User: The target is a DUF4176 domain-containing protein from Pasteurellaceae.

Target sequence: MNNQLSFANRLLPIGSVIRLTGSLPEQKVLIINRVVAGKWKGENGYFEYAGCKHVVGAIENDYFYFNSENIEEVLFAGYVDDSEIELQKDYKNFLEETKLKKLNIV

Starting nanobody, numbered sequentially along the chain: QVQLQESGGGLVQSGGSLRLSCAASRNSFLPLAMGWYRQAPGNQRELVASITNKGSTNYVDSVKGRFTISRDIAENTVYLQMNSLNPEDTAVYYCKGEYQSGMEAVPYWGKGTQVTVSS

Here is the predicted structure of the unmutated complex.
């Protein structure tokens, strides 16, 4: 396994564990979804990631939405196979074609 | 539930200084922003200073150069250093934490701490 991908215009895989900027040292987030459309502070758009608390997993309404610029540290990169590589190509096309605004949590 | 506890208020003479602290409960998870608001009798609560999780700060014009907001991440605490205080700064000061819940930013408020500046 040698494909720690460059993160310019790329997504971390599902199952990655990260820390967000400004979080306590013990606060870890598990990435469970990517390219999530929604409405934030009255604006429609998308976030690159949705995550949950690493220890407890996905619980209703206990999700965190964020982008790569909000990530302080990647603790574990998730599993990558051919289907993930194909999804990364689809994401690149999405970035070139989308009319959706990338939302910003701050 | 996020719990915010202010401290450091009190009575101080004009020209003096105070440092307010806001400790967030350690079970709090991932603030988006923290800030200080104040409310004088008969007035609406107004923003004084805010700080984002990346450390970007914002101040109301009336306190620029006199007040400094800062954050100690390890202690889960936000501070407001208030210098060159004048009687117009007299108010109850409230800590606010903004936290993400689903696709919403949810505010939590402390109970407030009184700051009184005598002439």
């Amino acid at each position: 396994m040698n494909n720690q991908l460059s993160f310019a215009n790329r997504l971390l895989p599902i199952g990655s564990v990260i820390r967000l900027t400004g979080s306590l040292p013990e606060q870890k987030v598990l990435i469970i979804n990517r390219v999530v459309a929604g409405k934030w502070k009255g604006e429609n758009g998308y976030f690159e990631y949705a995550g949950c608390k690493h220890v407890v997993g996905a619980i209703e309404n206990d999700y965190f939405y964020f982008n790569s610029e909000n990530i302080e540290e990647v603790l574990f990169a998730g599993y990558v196979d051919d289907s993930e590589i194909e999804l990364q190509k689809d994401y690149k096309n999405f970035l070139e074609e989308t009319k959706l605004k990338k939302l910003n949590i701050v | 539930q996020v719990q915010l506890q202010e401290s450091g208020g009190g009575l101080v003479q004009s020209g003096g200084s105070l440092r307010l602290s806001c400790a967030a409960s350690r079970n709090s998870f991932l603030p988006l922003a923290m800030g200080w608001y104040r409310q004088a009798p008969g007035n609406q609560r107004e923003l004084v200073a805010s700080i984002t999780n990346k450390g970007s700060t914002n101040y109301v014009d009336s306190v620029k150069g006199r007040f400094t907001i800062s954050r100690d991440i390890a202690e889960n605490t936000v501070y407001l250093q208030m210098n060159s205080l004048n009687p117009e700064d007299t108010a109850v000061y409230y800590c606010k934490g903004e936290y993400q819940s689903g696709m919403e930013a949810v505010p939590y408020w402390g109970k407030g701490t009184q700051v009184t500046v005598s002439s």

Model: Every structure, gain, loss and neutral effect here is a computational estimate, not a measurement.

User: In the nanobody's CDR3, S101 only grazes target N61. What does S101→N do?

Model: The variant ranks about level, so the start remains the running best. Asparagine also just grazes N61, probably too peripherally to matter.

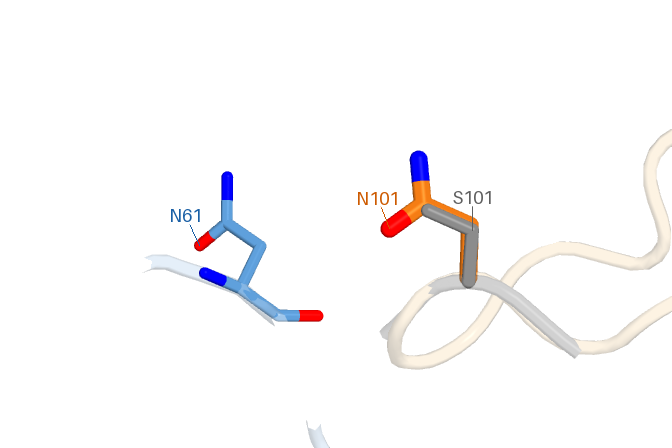
S101→N beside target N61, with the old side chain gray, the new one orange and target residues blue. These views use one predicted model apiece and draw its polar contacts as dashes; the discussion ignores those that don't recur across predictions.

User: In CDR1, R26 contacts target L24 and forms a salt bridge with E26, while binder L30 meets target L20 and F64. What about R26→T with L30→Y?

Model: This ranks higher and becomes the running best. Threonine has no steady contact, but tyrosine keeps leucine's partners, adds target T21, S23 and I105, and hydrogen-bonds to T21's backbone. Its large, polar-tipped ring may fill the site better, though the pair doesn't isolate that effect.

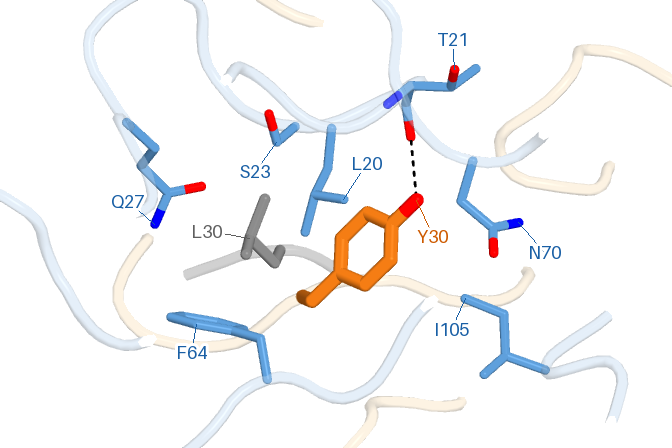
L30→Y among target L20, T21, S23, F64 and I105.

User: K54 in CDR2 rests against target T21 and hydrogen-bonds to E69's backbone. How does K54→G fare?

Model: It ranks lower than the running best. Glycine hardly reaches T21 and loses the hydrogen bond, suggesting that a long side chain helps here.

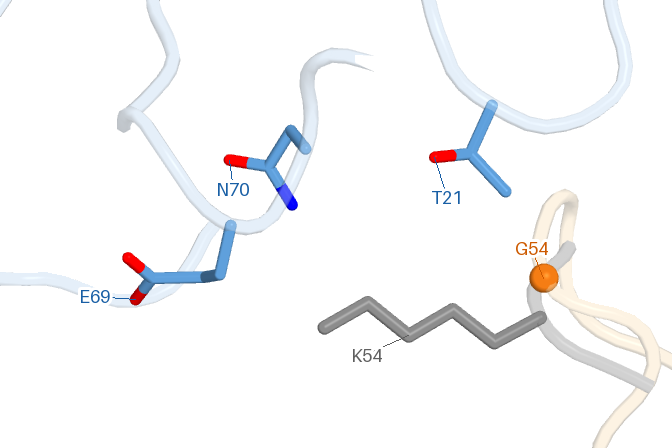
K54→G near target T21, E69 and N70.

User: What about L32→R, Q100→P and M103→F? The leucine contacts target W40 and I105; the glutamine, W40 and Y65's backbone; the methionine, G38, F47 and Y65.

Model: The predicted loss is large, and no reliable complex emerges. Charge in a hydrophobic patch, a constrained backbone or a rigid ring could each be responsible.

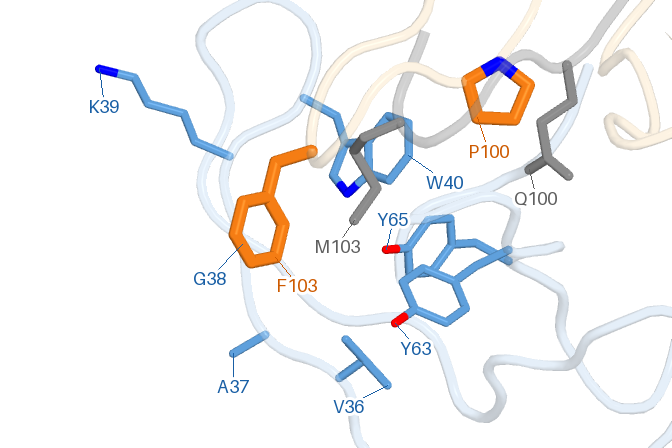
M103→F and Q100→P near target G38, W40 and Y65.

User: And N27→A, Y30→H and E98→D? The asparagine meets target L24 and Q27, the tyrosine fills the site around T21, and the glutamate pairs with K41.

Model: This is expected to be a much weaker binder. Its placement is uncertain, though shortening the acid might strain the salt bridge, and histidine offers less hydrophobic surface.

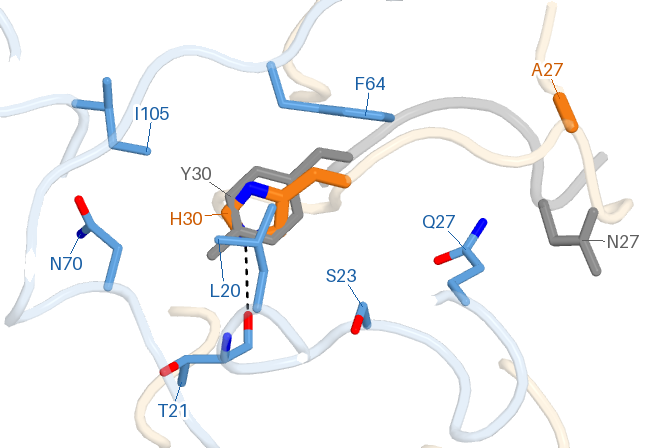
Y30→H and N27→A near target T21, Q27 and F64.

User: Binder N53 lightly brushes target T21, G22 and V106. What follows from N53→H?

Model: It underperforms in silico. Histidine settles against target T21, I105 and V106, but binder Y30 loses its hydrogen bond to T21 and its contact with S23. The two rings may compete for room.

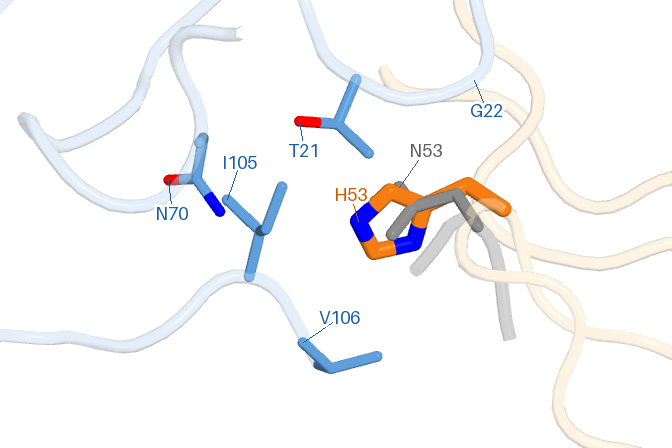
N53→H beside target T21, I105 and V106.

User: What if that lightly engaged asparagine takes N53→L, alongside E104→I, where the glutamate skims target W40?

Model: The variant ranks far lower. With no dependable binding geometry, contacts cannot explain why these hydrophobic replacements cost so much.

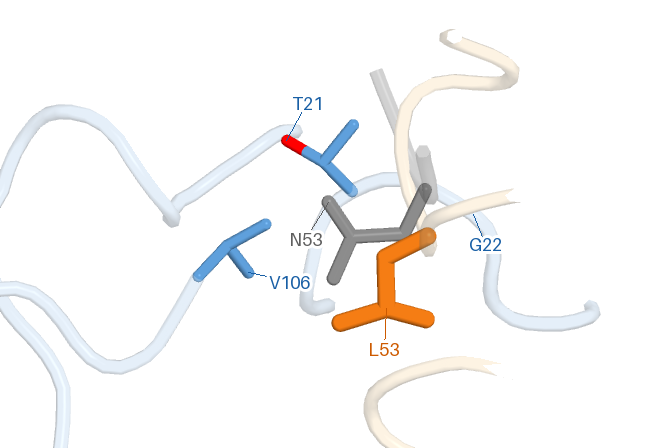
N53→L near target T21, G22 and V106.

User: Binder F29 grazes target Q27, and binder Q100 contacts target W40 and hydrogen-bonds to Y65's backbone. What about F29→Y with Q100→V?

Model: The predicted effect is negative. The new tyrosine reaches target Q27, K28, K53 and F64, and valine keeps W40. However, the hydrogen bonds to target Y65 and T21 disappear, which may outweigh the added contact.

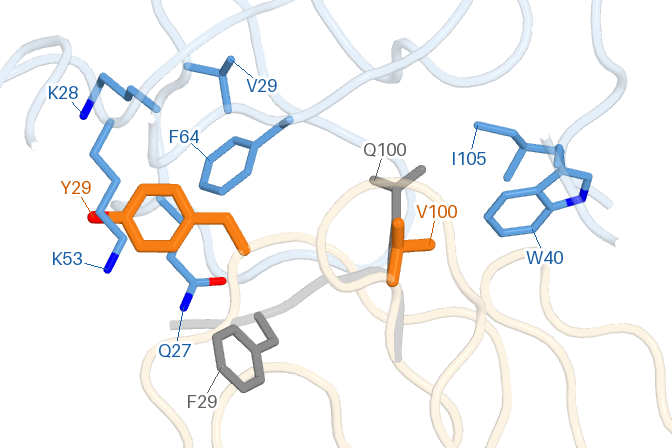
F29→Y and Q100→V near target Q27, W40 and F64, with the old binder overlaid on the new pose.

User: How about F29→H with Y30→A, replacing the ring that skims target Q27 and the one bonded to T21?

Model: That gives a predicted loss. Histidine meets target K53 and F64, but alanine retains only S23, probably leaving the tyrosine's site underfilled.

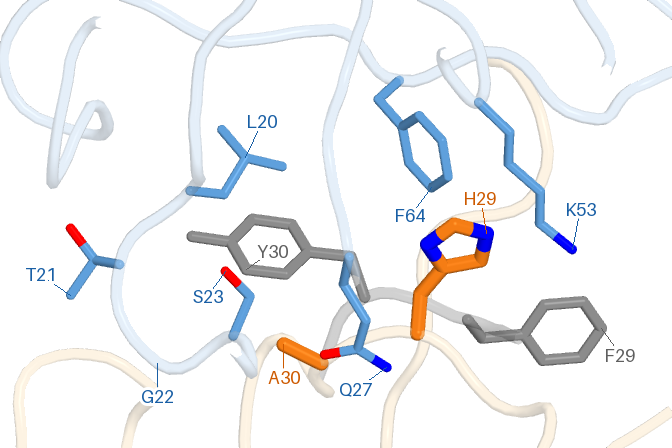
Y30→A and F29→H near target S23, K53 and F64.

User: Binder E98 pairs with target K41, and binder A105 lies against target W40. What do E98→D and A105→L do?

Model: They underperform badly in silico, leaving no trustworthy pose. Aspartate may fall short of K41, or leucine may crowd W40.

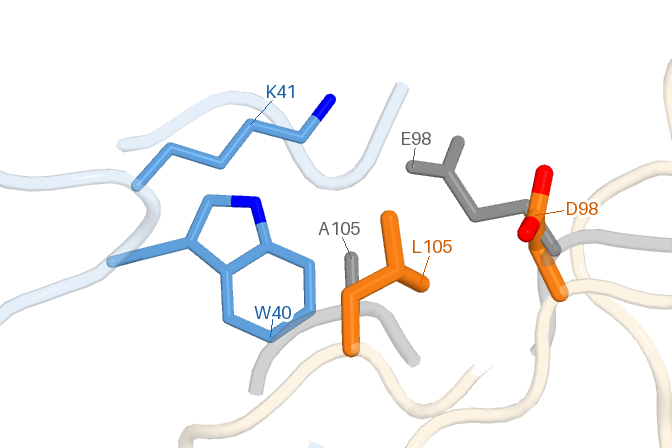
A105→L and E98→D beside target W40 and K41.

User: And K54→Q with E98→Q? The lysine contacts target T21 and E69's backbone, while the glutamate bridges to K41.

Model: The predicted effect is strongly negative. Binder Q54 preserves lysine's contacts, but Q98 has no steady partner, and Y30 loses target F64 and I105. The missing salt bridge is a plausible cause, though it isn't isolated.

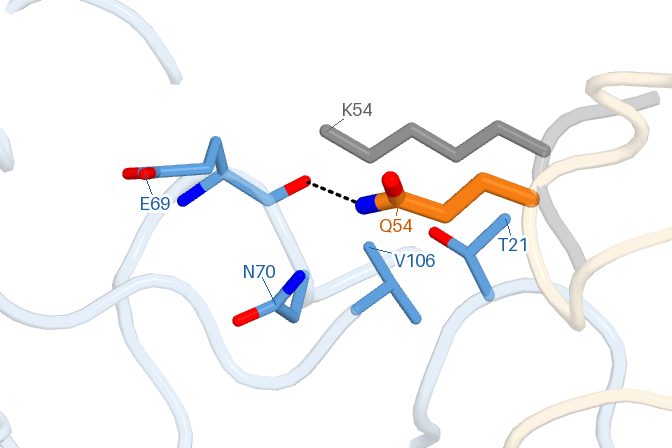
K54→Q near target T21 and E69.

User: What about N27→D, F29→R and N53→D? Binder N27 contacts target L24 and bonds through its backbone to Q27; the other two make only glancing contact.

Model: A much weaker binder is expected, and its position is unresolved. The new charges may be costly to bury, but no contacts confirm that.

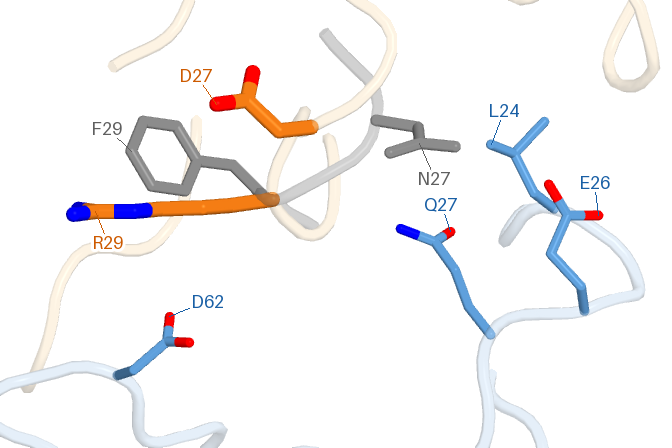
N27→D and F29→R near target L24, E26, Q27 and D62.

User: Consider Y30→I, T52→I and E98→D. The original residues engage the target's T21 site, V106 and K41, respectively.

Model: This ranks far lower, without a credible docked arrangement. Losing the ring, enlarging the threonine or shortening the acid could each contribute.

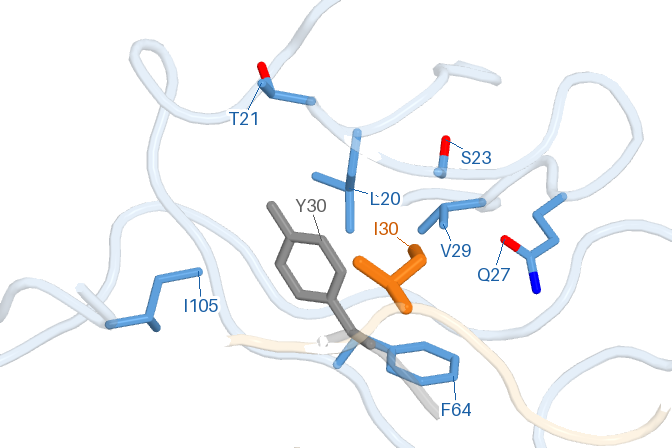
Y30→I among target L20, T21, F64 and I105.

User: In CDR3, M103 rests against target G38, F47 and Y65, binder E104 skims target W40, and binder A105 lies against that same tryptophan. How do M103→F, E104→V and A105→M fare?

Model: They bring a large predicted loss, and the nanobody cannot be placed reliably. The bulkier side chains at 103 and 105 may crowd the surface around target W40, or losing the glutamate's charge may matter, but the effects cannot be separated.

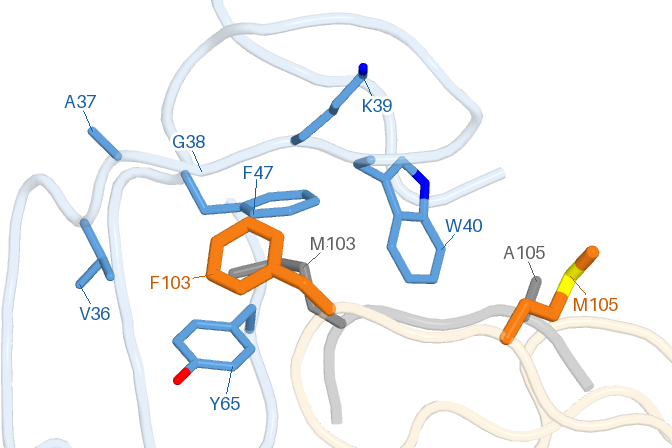
M103→F and A105→M near target G38, W40, F47 and Y65.

User: Binder Y30 contacts target L20, T21, S23, F64 and I105. What does reverting it alone, Y30→L, show?

Model: The result is a predicted loss. Leucine holds only target S23, and its side chain cannot hydrogen-bond. This supports tyrosine as a source of the earlier gain.

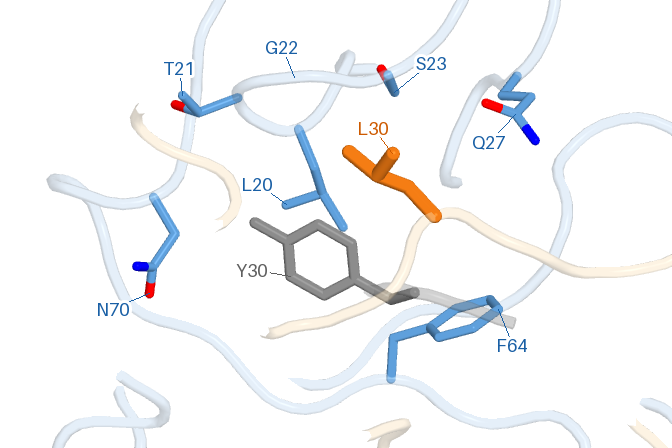
Y30→L near target L20, T21, S23 and F64.

User: And F29→Y alone, where phenylalanine just brushes target Q27?

Model: It outperforms in silico and becomes the running best. Tyrosine only skims target Q27 and F64, while binder Q100 gains target I105, so contacts explain little. The result does implicate Q100→V in the earlier paired loss.

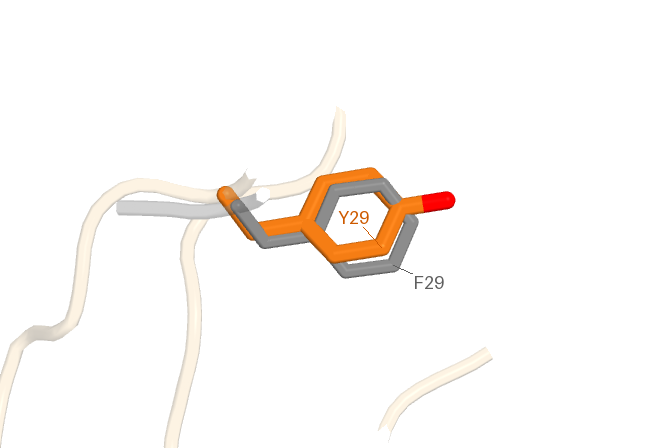
F29→Y, with no target residue near enough to be shown.

User: Binder T26, A33 and P107 have no steady target contacts. What happens with T26→R, A33→R and P107→D?

Model: There is a predicted gain, and all three are carried forward. Binder R26 regains target L24 and the salt bridge with E26, while binder L32 adds target V106 and binder K54 loses target T21. The new R33 sits near target K41, a potentially repulsive pairing, and the aspartate finds no steady partner. The restored bridge may help, but no substitution can be credited separately.

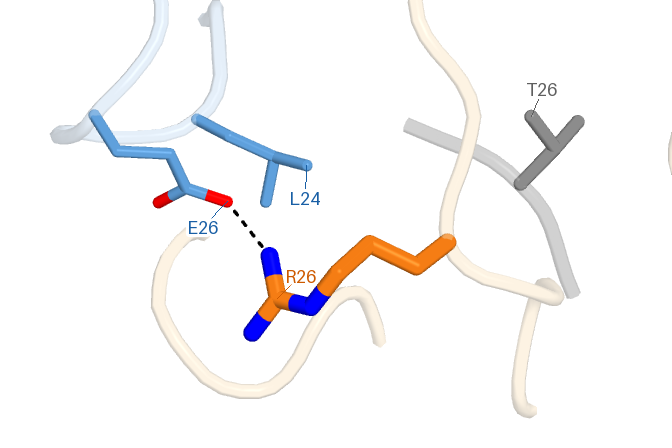
T26→R beside target L24 and E26.

User: Which design is best overall, and what does this target want?

Model: That last variant is best, ranking far higher than the start. It carries F29→Y, L30→Y, A33→R and P107→D, with R26 restored.

Final sequence: QVQLQESGGGLVQSGGSLRLSCAASRNSYYPLRMGWYRQAPGNQRELVASITNKGSTNYVDSVKGRFTISRDIAENTVYLQMNSLNPEDTAVYYCKGEYQSGMEAVDYWGKGTQVTVSS

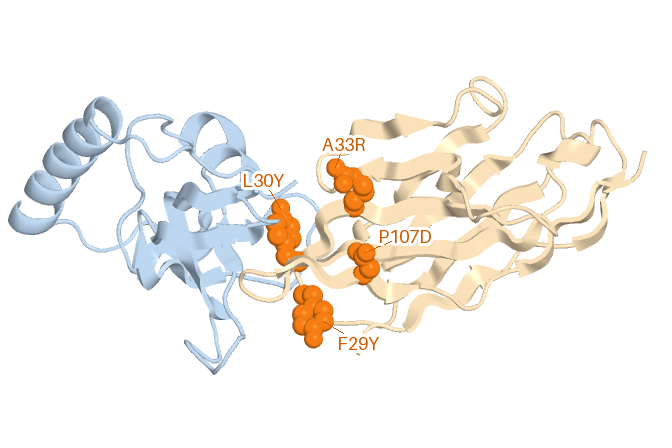
The final complex, with the target pale blue, the binder pale orange and side chains that differ from the start as orange spheres.

The predictions favor tyrosine at binder position 30, combining hydrophobic contact with a hydrogen bond to target T21's backbone. They also favor tyrosine at 29, for unclear reasons, a long hydrogen-bond donor at 54 reaching target E69, and glutamine at 100 bonding to target Y65. Binder E98 and R26 supply modelled salt bridges to target K41 and E26, though neither is changed alone. Binder L32, M103 and A105 provide nonpolar contact around target W40.

The predictions argue against shrinking binder Y30, glycine at 54 and histidine at 53. Every variant that alters E98 or adds bulk at 103 or 105 also ranks far lower, although that evidence comes only from combined substitutions.